The surface this binder covers lies at the C-terminal end of a segment of NACHT, LRR and PYD domains-containing protein 12-like, and takes in a helix, a short strand and the loops beside them. The binder is a nanobody, numbered sequentially along its chain rather than by an antibody scheme. All structures and outcomes here are computed, so experiments might show different effects on binding.

Target sequence: MLQMSEEPLDELNAMKYNTSYEGRRRLIPAVINCRKALFSGCNLSDQHCEIVSSALQSSNCVLRELDLSNNDLQDSGVKFISDGLKNPNCQLQILRY

Starting nanobody: QVQLQESGGGLVQAGGSLRLSCAASGRTYYLLSMGWFRQAPGKEREFVAAIQLVRDITKYVDSVKGRFTISRDNSKNTVYLEMNSLKPEDTAVYYCGANNVLIPPIDGIGLYEYWGQGTQVTVSS

A model of the two together, with the target as the first chain:
């Protein structure tokens, strides 16, 4: 598990670690400990967006770039992300959906 | 999946004012920035003003600072450009742009994926 690494990762690309949607989705909590997280086409749902939103609101989150494109996040998922972006702790600079 | 509709253009005398509106519809929760760009005949489309929809950060090209104000109505997914003290050199087609990426700087034309059809602003001397 990349979650709880001693040092932040420069990049987490879900396609490089697992070939299954379930395996890739299990990496979502690790976004808090990486600078760039790529989850394009991972069959993510609004539940994963809620986890991401919580991470974005944490002062411990180092994430600067996030790619959630090609997922059916639904309006509720995008709203979770939007709420996370508004939090003053959020340091995200680049976002794709 | 996002549509933009500009309105409010027209013919005005130098020193006059216009207010442009850009209404976004469709999957608007995805949008992170909206902006105004303009194109005069024979010129490239250039940045005018933009607003980052998350924190309301605004940016203006130097030539319009103090004369133009960008604002928005979050509840209506609408962005406005109030243009005061208009000059003949402000004559152009004004385009509303929007993007679903959060990438600084918000004045970069290449970041904008969604575009309206444009509204003509003509300032006569």
């Amino acid at each position: 598990m990349l979650q709880m690494s001693e040092e932040p990762l420069d990049e987490l690309n879900a396609m490089k670690y697992n070939t299954s949607y379930e395996g890739r989705r299990r990496l979502i909590p690790a976004v808090i400990n990486c600078r760039k997280a790529l989850f394009s086409g991972c069959n993510l749902s609004d539940q994963h967006c809620e986890i991401v939103s919580s991470a974005l609101q944490s002062s411990n989150c180092v994430l600067r770039e996030l790619d959630l494109s090609n997922n059916d996040l639904q309006d509720s998922g995008v709203k979770f992300i939007s709420d996370g972006l508004k939090n003053p702790n959020c340091q995200l600079q680049i976002l794709r959906y | 999946q996002v549509q933009l509709q500009e309105s409010g253009g027209g013919l005005v005398q130098a020193g006059g004012s216009l207010r442009l509106s850009c209404a976004a519809s469709g999957r608007t929760y995805y949008l992170l920035s909206m902006g105004w760009f303009r194109q005069a005949p024979g010129k490239e489309r250039e940045f005018v003003a933009a607003i980052q929809l998350v924190r309301d950060i605004t940016k203006y090209v130097d030539s319009v600072k103090g004369r133009f104000t960008i604002s928005r109505d979050n509840s209506k997914n609408t962005v406005y450009l109030e243009m005061n003290s208009l000059k003949p050199e402000d004559t152009a087609v004004y385009y509303c742009g929007a993007n679903n990426v959060l990438i600084p700087p918000i004045d970069g034309i290449g970041l904008y994926e969604y575009w309206g059809q444009g509204t003509q602003v003509t300032v006569s001397s």

At the start, the nanobody's CDR1 spans helix and strand: Tyr29 rests on the target's Asp75 and Val78, Tyr30 on Val78 and Tyr97, and Leu32 on Leu95 and Tyr97. In CDR2, Val54 meets the helix at Leu85 and Lys86, while Arg55 hydrogen-bonds to the target backbone at Leu85, Asn87 and Cys90. In CDR3, Leu102 and Pro104 lie against the target's Gln93, and Leu102 forms a backbone-to-backbone hydrogen bond with Leu95.

Each trial alters the parent, meaning the best design so far. Replaced residues always belong to the nanobody, and the residues they contact belong to the target.

Trial 1, Leu32→Lys + Arg55→Thr, is predicted to be harmful. The variant has no reliable modelled position on the target, so only the old contacts can guide us. Lysine brings charge to a hydrophobic spot beside Leu95, and threonine is probably too short to make arginine's backbone hydrogen bonds. Either could be responsible.

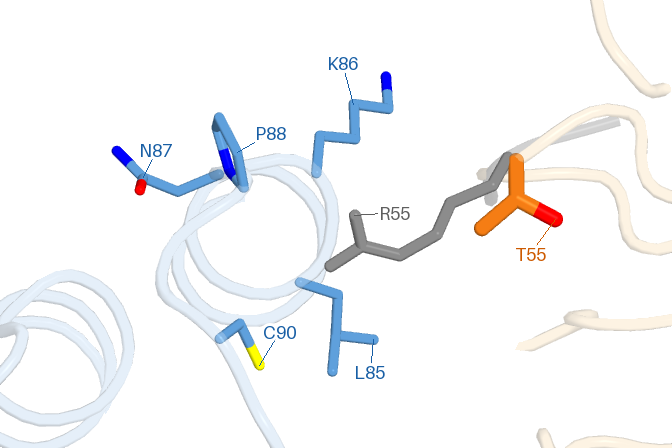
Arg55→Thr, overlaid on the parent's pose near Leu85, Asn87 and Cys90, with the old side chain gray, the new one orange and target residues blue. In every panel, a dashed line is a polar contact in that particular model; only those that persist from model to model count as bonds in the text.

For trial 2, Tyr30→Asp + Arg55→Glu, the predicted effect is negative, and the binder's placement is again uncertain. Aspartate lacks the ring that covers Val78 and Tyr97. Glutamate, unlike arginine, cannot donate hydrogen bonds to backbone carbonyls, so both replacements plausibly cost something.

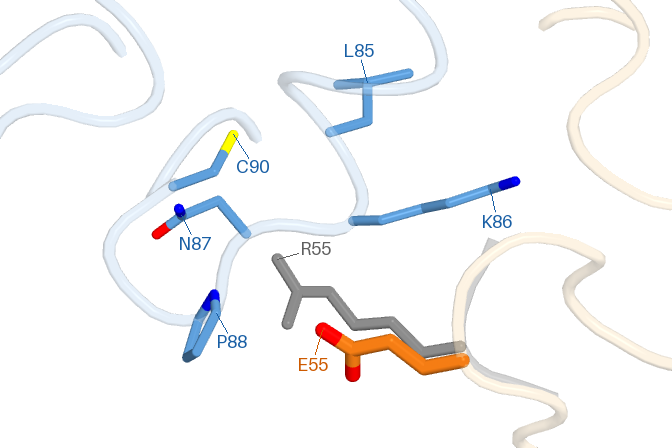
Arg55→Glu, overlaid on the parent's pose beside Leu85, Asn87 and Cys90.

Trial 3 makes the single replacement Leu32→Ala, which is predicted to be harmful. No dependable binding arrangement emerges. Alanine keeps the hydrophobic character but removes most of the side chain, suggesting that leucine's bulk against Leu95 and Tyr97 helps seat the nanobody.

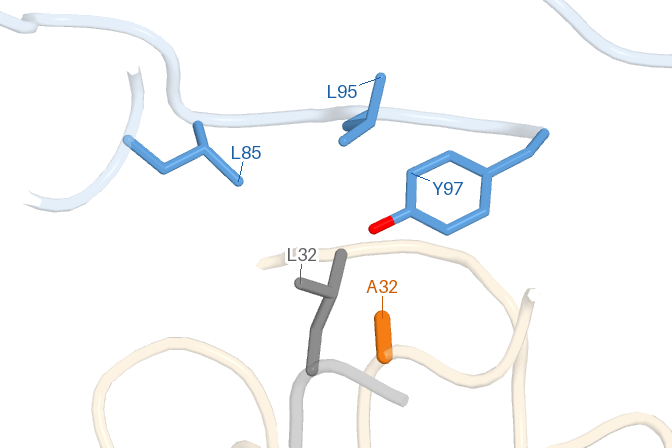
Leu32→Ala with the target's Leu85, Leu95 and Tyr97.

Ile103→Asp + Pro104→Arg, in trial 4, is predicted to be harmless but no real improvement, so the parent stays. Ile103 only grazes Gln93, Ile94 and Arg96, and aspartate grazes just Gln93. Arginine takes over proline's contact with Gln93. These positions seem peripheral enough to accept this pair of charges.

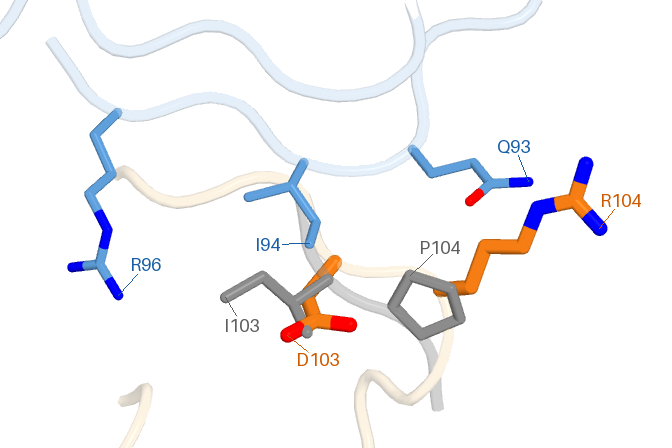
Ile103→Asp + Pro104→Arg beside Gln93, Ile94 and Arg96.

Trial 5 combines Arg55→Tyr + Leu102→Lys, with a negative predicted effect. The complex cannot be modelled with confidence. Tyrosine's single hydroxyl is an unlikely substitute for arginine's several hydrogen-bond donors, and lysine introduces a charge where Leu102 lies against the strand.

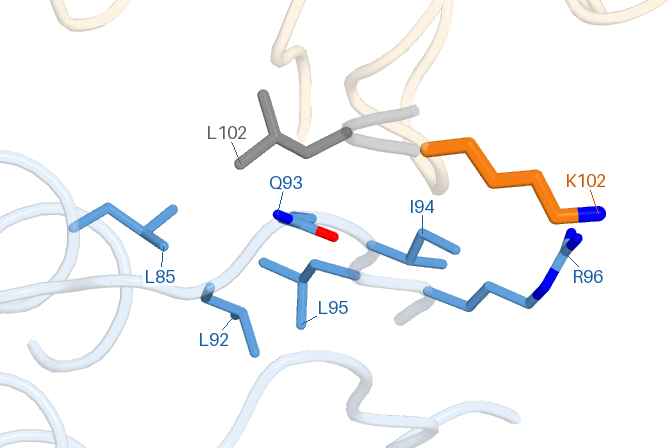
Leu102→Lys, overlaid on the parent's pose near Leu92, Gln93 and Leu95.

In trial 6, Arg55→Val + Asn100→Tyr is predicted to be harmful, and the docking is unresolved. Valine's side chain cannot hydrogen-bond, while tyrosine adds bulk where Asn100 just brushes Leu95 and Tyr97. Every variant lacking Arg55 has lost a clear placement, which points to its importance, although each carries a second replacement.

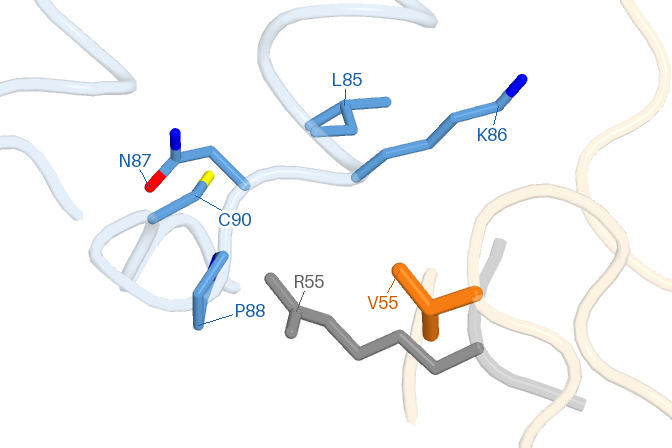
Arg55→Val with the target's Leu85, Asn87 and Cys90.

Trial 7, Val54→Ile, is predicted to be helpful and becomes the parent. Isoleucine meets the same Leu85 and Lys86, while Pro104 loosens its contact with Gln93. The contacts alone do not explain the gain, but one extra carbon on a similarly branched side chain may fit the helix more snugly.

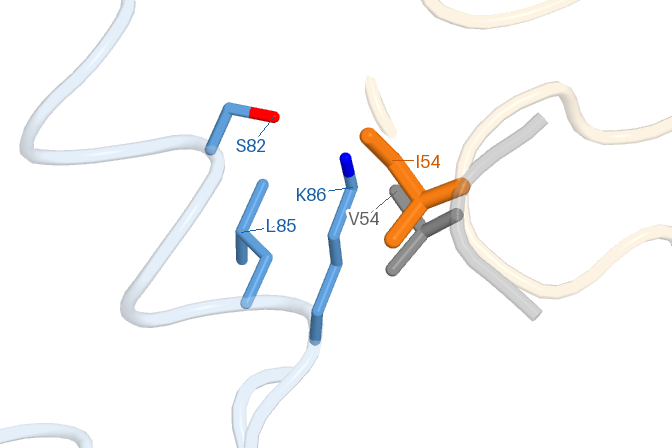
Val54→Ile against Ser82, Leu85 and Lys86.

With Pro104→Asp, in trial 8, the predicted effect is negative. Proline only skims Gln93 and Ile94, whereas aspartate gains a backbone-to-backbone hydrogen bond with Gln93, so the contacts leave the decline unexplained. Lost proline rigidity is an incomplete answer, since arginine is tolerated here in trial 4, albeit alongside another replacement.

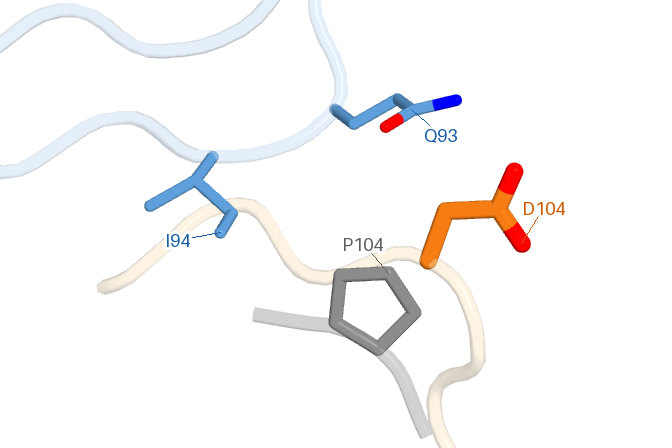
Pro104→Asp beside Gln93 and Ile94.

Trial 9, Tyr30→Met + Leu102→Phe, is predicted to be harmful. Methionine keeps Tyr97 but loses Val78. Phenylalanine spreads across Leu85 and the stretch from Leu92 to Leu95, yet leucine's backbone hydrogen bond with Leu95 disappears. Broader packing may not compensate for that bond, though the loss at position 30 could also be the cause.

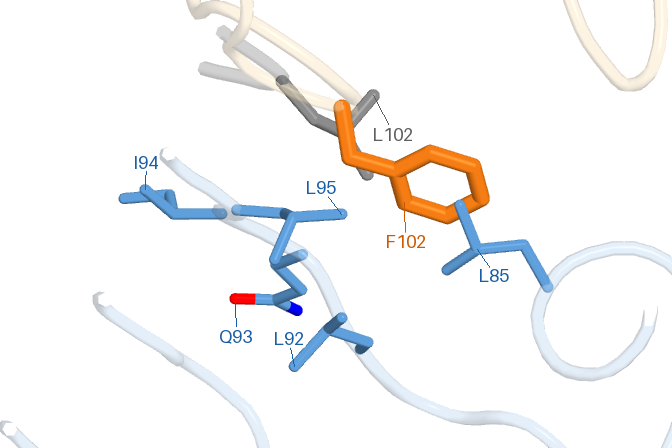
Leu102→Phe with Leu85, Leu92, Gln93, Ile94 and Leu95.

The predicted effect of trial 10, Leu102→Met + Ile103→Thr, is positive, and both replacements enter the parent. Flexible methionine adds Leu92 to the contacts with Gln93 and Leu95 while preserving the backbone bond. Threonine settles on Ile94, which isoleucine only grazed. In CDR1, Tyr29 gains Gln74, and Tyr30 now hydrogen-bonds to the backbone of Asn71 and Leu73. The whole binder may sit better, but the credit cannot be divided.

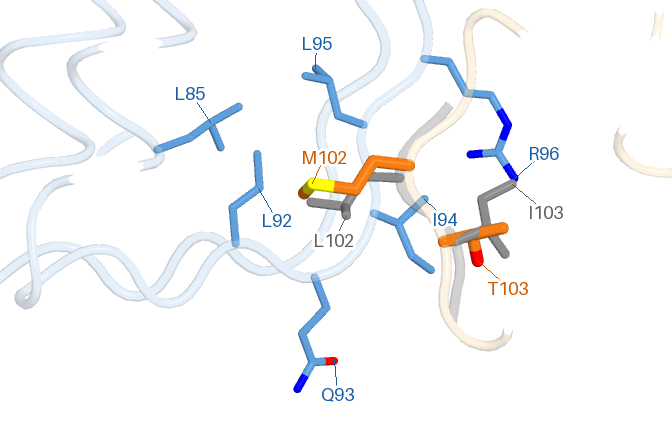
Leu102→Met + Ile103→Thr along the target from Leu92 to Arg96.

Trial 11 brings Tyr29→Arg + Ser33→Thr, which is predicted to be helpful and is carried forward. Arginine keeps tyrosine's contacts with Gln74, Asp75 and Val78, and its positive tip adds a salt bridge to Asp75. Neither residue at position 33 touches the target consistently. The salt bridge is the likelier explanation, though an indirect contribution from threonine remains possible.

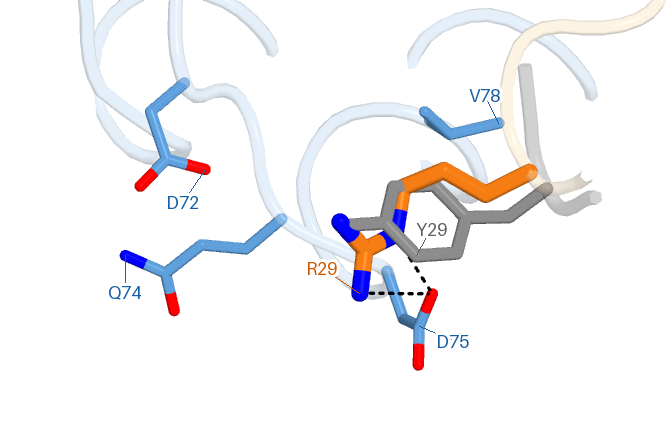
Tyr29→Arg beside Gln74, Asp75 and Val78.

In trial 12, Leu32→Val + Ile54→Leu has a negative predicted effect. The shorter valine keeps Tyr97 but no longer reaches Leu95. Ile54, which in this parent covers Ser82, Leu85 and Lys86, gives way to a leucine touching only Leu85. Even conservative replacements shed contacts here, suggesting that length and branching matter.

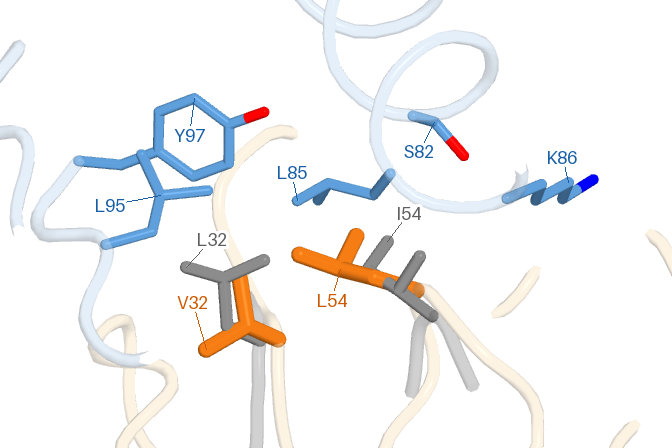
Leu32→Val + Ile54→Leu with Ser82, Leu85, Lys86, Leu95 and Tyr97.

Trial 13, Arg29→Ile + Ile54→His, is predicted to be very harmful, leaving no trustworthy model of the complex. Isoleucine cannot form the salt bridge with Asp75, and histidine's flat, polar ring probably fits poorly where a branched hydrocarbon lay on Leu85.

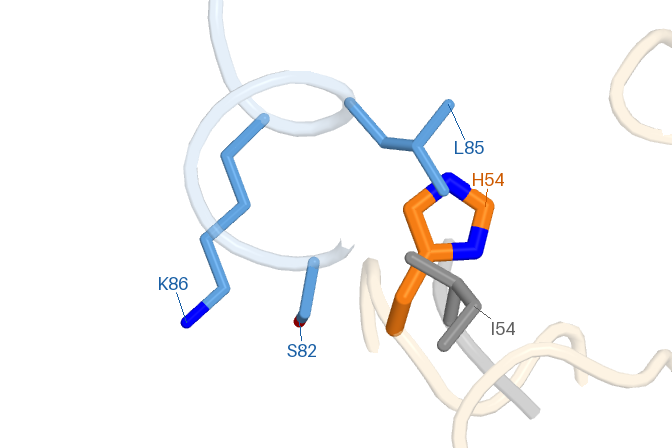
Ile54→His near Ser82, Leu85 and Lys86.

For Leu32→Phe + Met102→Leu, in trial 14, the predicted effect is strongly negative. Both new side chains retain the old contacts and add Leu85, and the backbone bond with Leu95 survives. However, Tyr30 loses its hydrogen bonds to Asn71 and Leu73 and its packing against Leu73. The larger ring may displace CDR1, or restoring leucine may undo part of trial 10's gain.

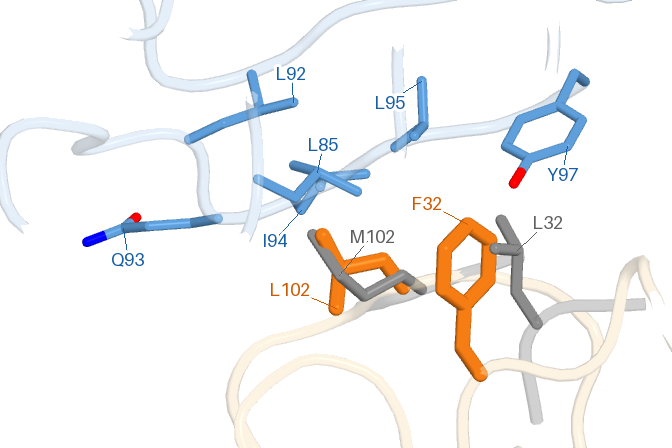
Leu32→Phe + Met102→Leu with Leu85, Gln93, Leu95 and Tyr97.

Trial 15, Arg29→Trp + Thr103→Tyr, is predicted to be very harmful. Tryptophan lies on Asp75 and Lys79, giving up Gln74, Val78 and the salt bridge. Tyrosine keeps threonine's contact with Ile94. Tyr30 again releases Asn71 and Leu73, so the visible damage centres on CDR1, although either replacement could have shifted it.

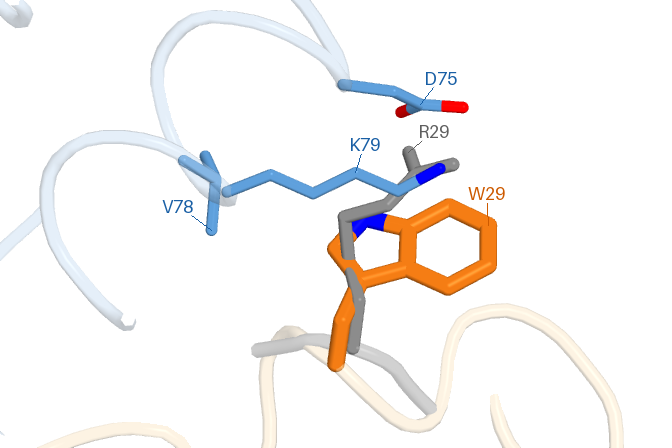
Arg29→Trp near Asp75, Val78 and Lys79, with the parent overlaid on the new pose.

Leu32→Phe + Asn100→Tyr, in trial 16, has a large negative predicted effect. Phenylalanine trades Leu95 and Tyr97 for Leu85. In the parent, Asn100 rests on Tyr97 and shares a backbone hydrogen bond with it, but tyrosine makes only glancing contact with Leu95 and Tyr97. Met102 gains Leu85, while Tyr30 loses Asn71 and Leu73. Two added rings may crowd the end of the strand.

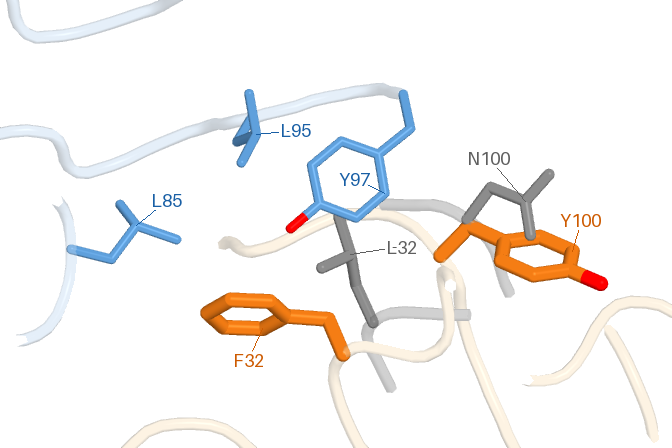
Leu32→Phe + Asn100→Tyr with Leu85, Leu95 and Tyr97.

Trial 17, Ile54→Ala + Val101→Asp, is predicted to be very harmful. Alanine loses Ser82 and scarcely reaches Leu85 and Lys86, and Met102 slips off Gln93. Aspartate keeps valine's contact with Arg96 and adds a salt bridge to it. Whatever that bridge offers seems outweighed by the lost packing, though aspartate may carry its own cost.

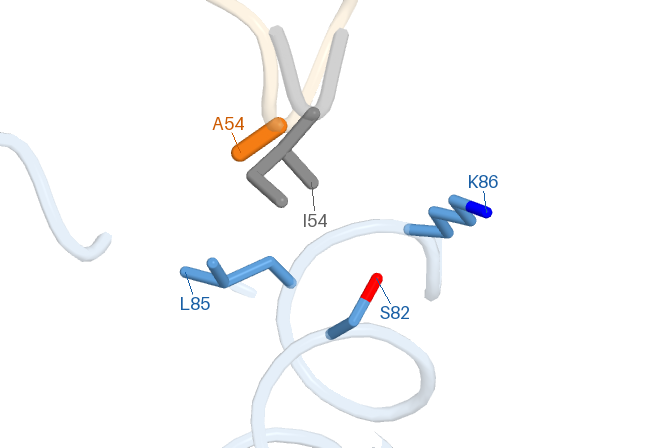
Ile54→Ala opposite Ser82, Leu85 and Lys86.

The best design overall comes from trial 11 and carries Tyr29→Arg + Ser33→Thr + Val54→Ile + Leu102→Met + Ile103→Thr. It is predicted to be far better than the start, with a confidently modelled interface.

Final nanobody: QVQLQESGGGLVQAGGSLRLSCAASGRTRYLLTMGWFRQAPGKEREFVAAIQLIRDITKYVDSVKGRFTISRDNSKNTVYLEMNSLKPEDTAVYYCGANNVMTPPIDGIGLYEYWGQGTQVTVSS

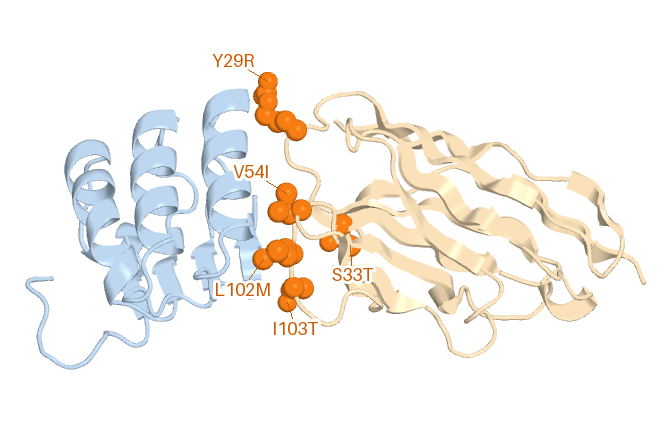
The final complex, with the target pale blue, the binder pale orange and side chains that differ from the start as orange spheres.

On this target, the predictions favor closely fitted hydrophobic side chains flanked by polar anchors. The clearest evidence, from single replacements, supports leucine at binder position 32, against Leu95 and Tyr97, and isoleucine at 54, against Ser82, Leu85 and Lys86. Paired replacements support a long, positive side chain at 29 facing Asp75, and tyrosine at 30 to cover Val78 and Tyr97 while hydrogen-bonding to the Asn71 and Leu73 backbone. They also favor keeping Arg55, which in the final design bonds to the backbone of Leu85 and Leu92.

Along the strand, the predictions favor a small residue such as Asn100 and a flexible hydrophobic one such as Met102, bonded backbone to backbone with Tyr97 and Leu95 respectively. Val101, Thr103 and Pro104 add packing on Arg96, Ile94 and Gln93. They argue against shrinking 32 or 54, placing aspartate at 104 and, less certainly, adding aromatic bulk at 32, 100 or 102. An extra contact or salt bridge is not expected to help when it comes at the expense of the packing and backbone hydrogen bonds already in place.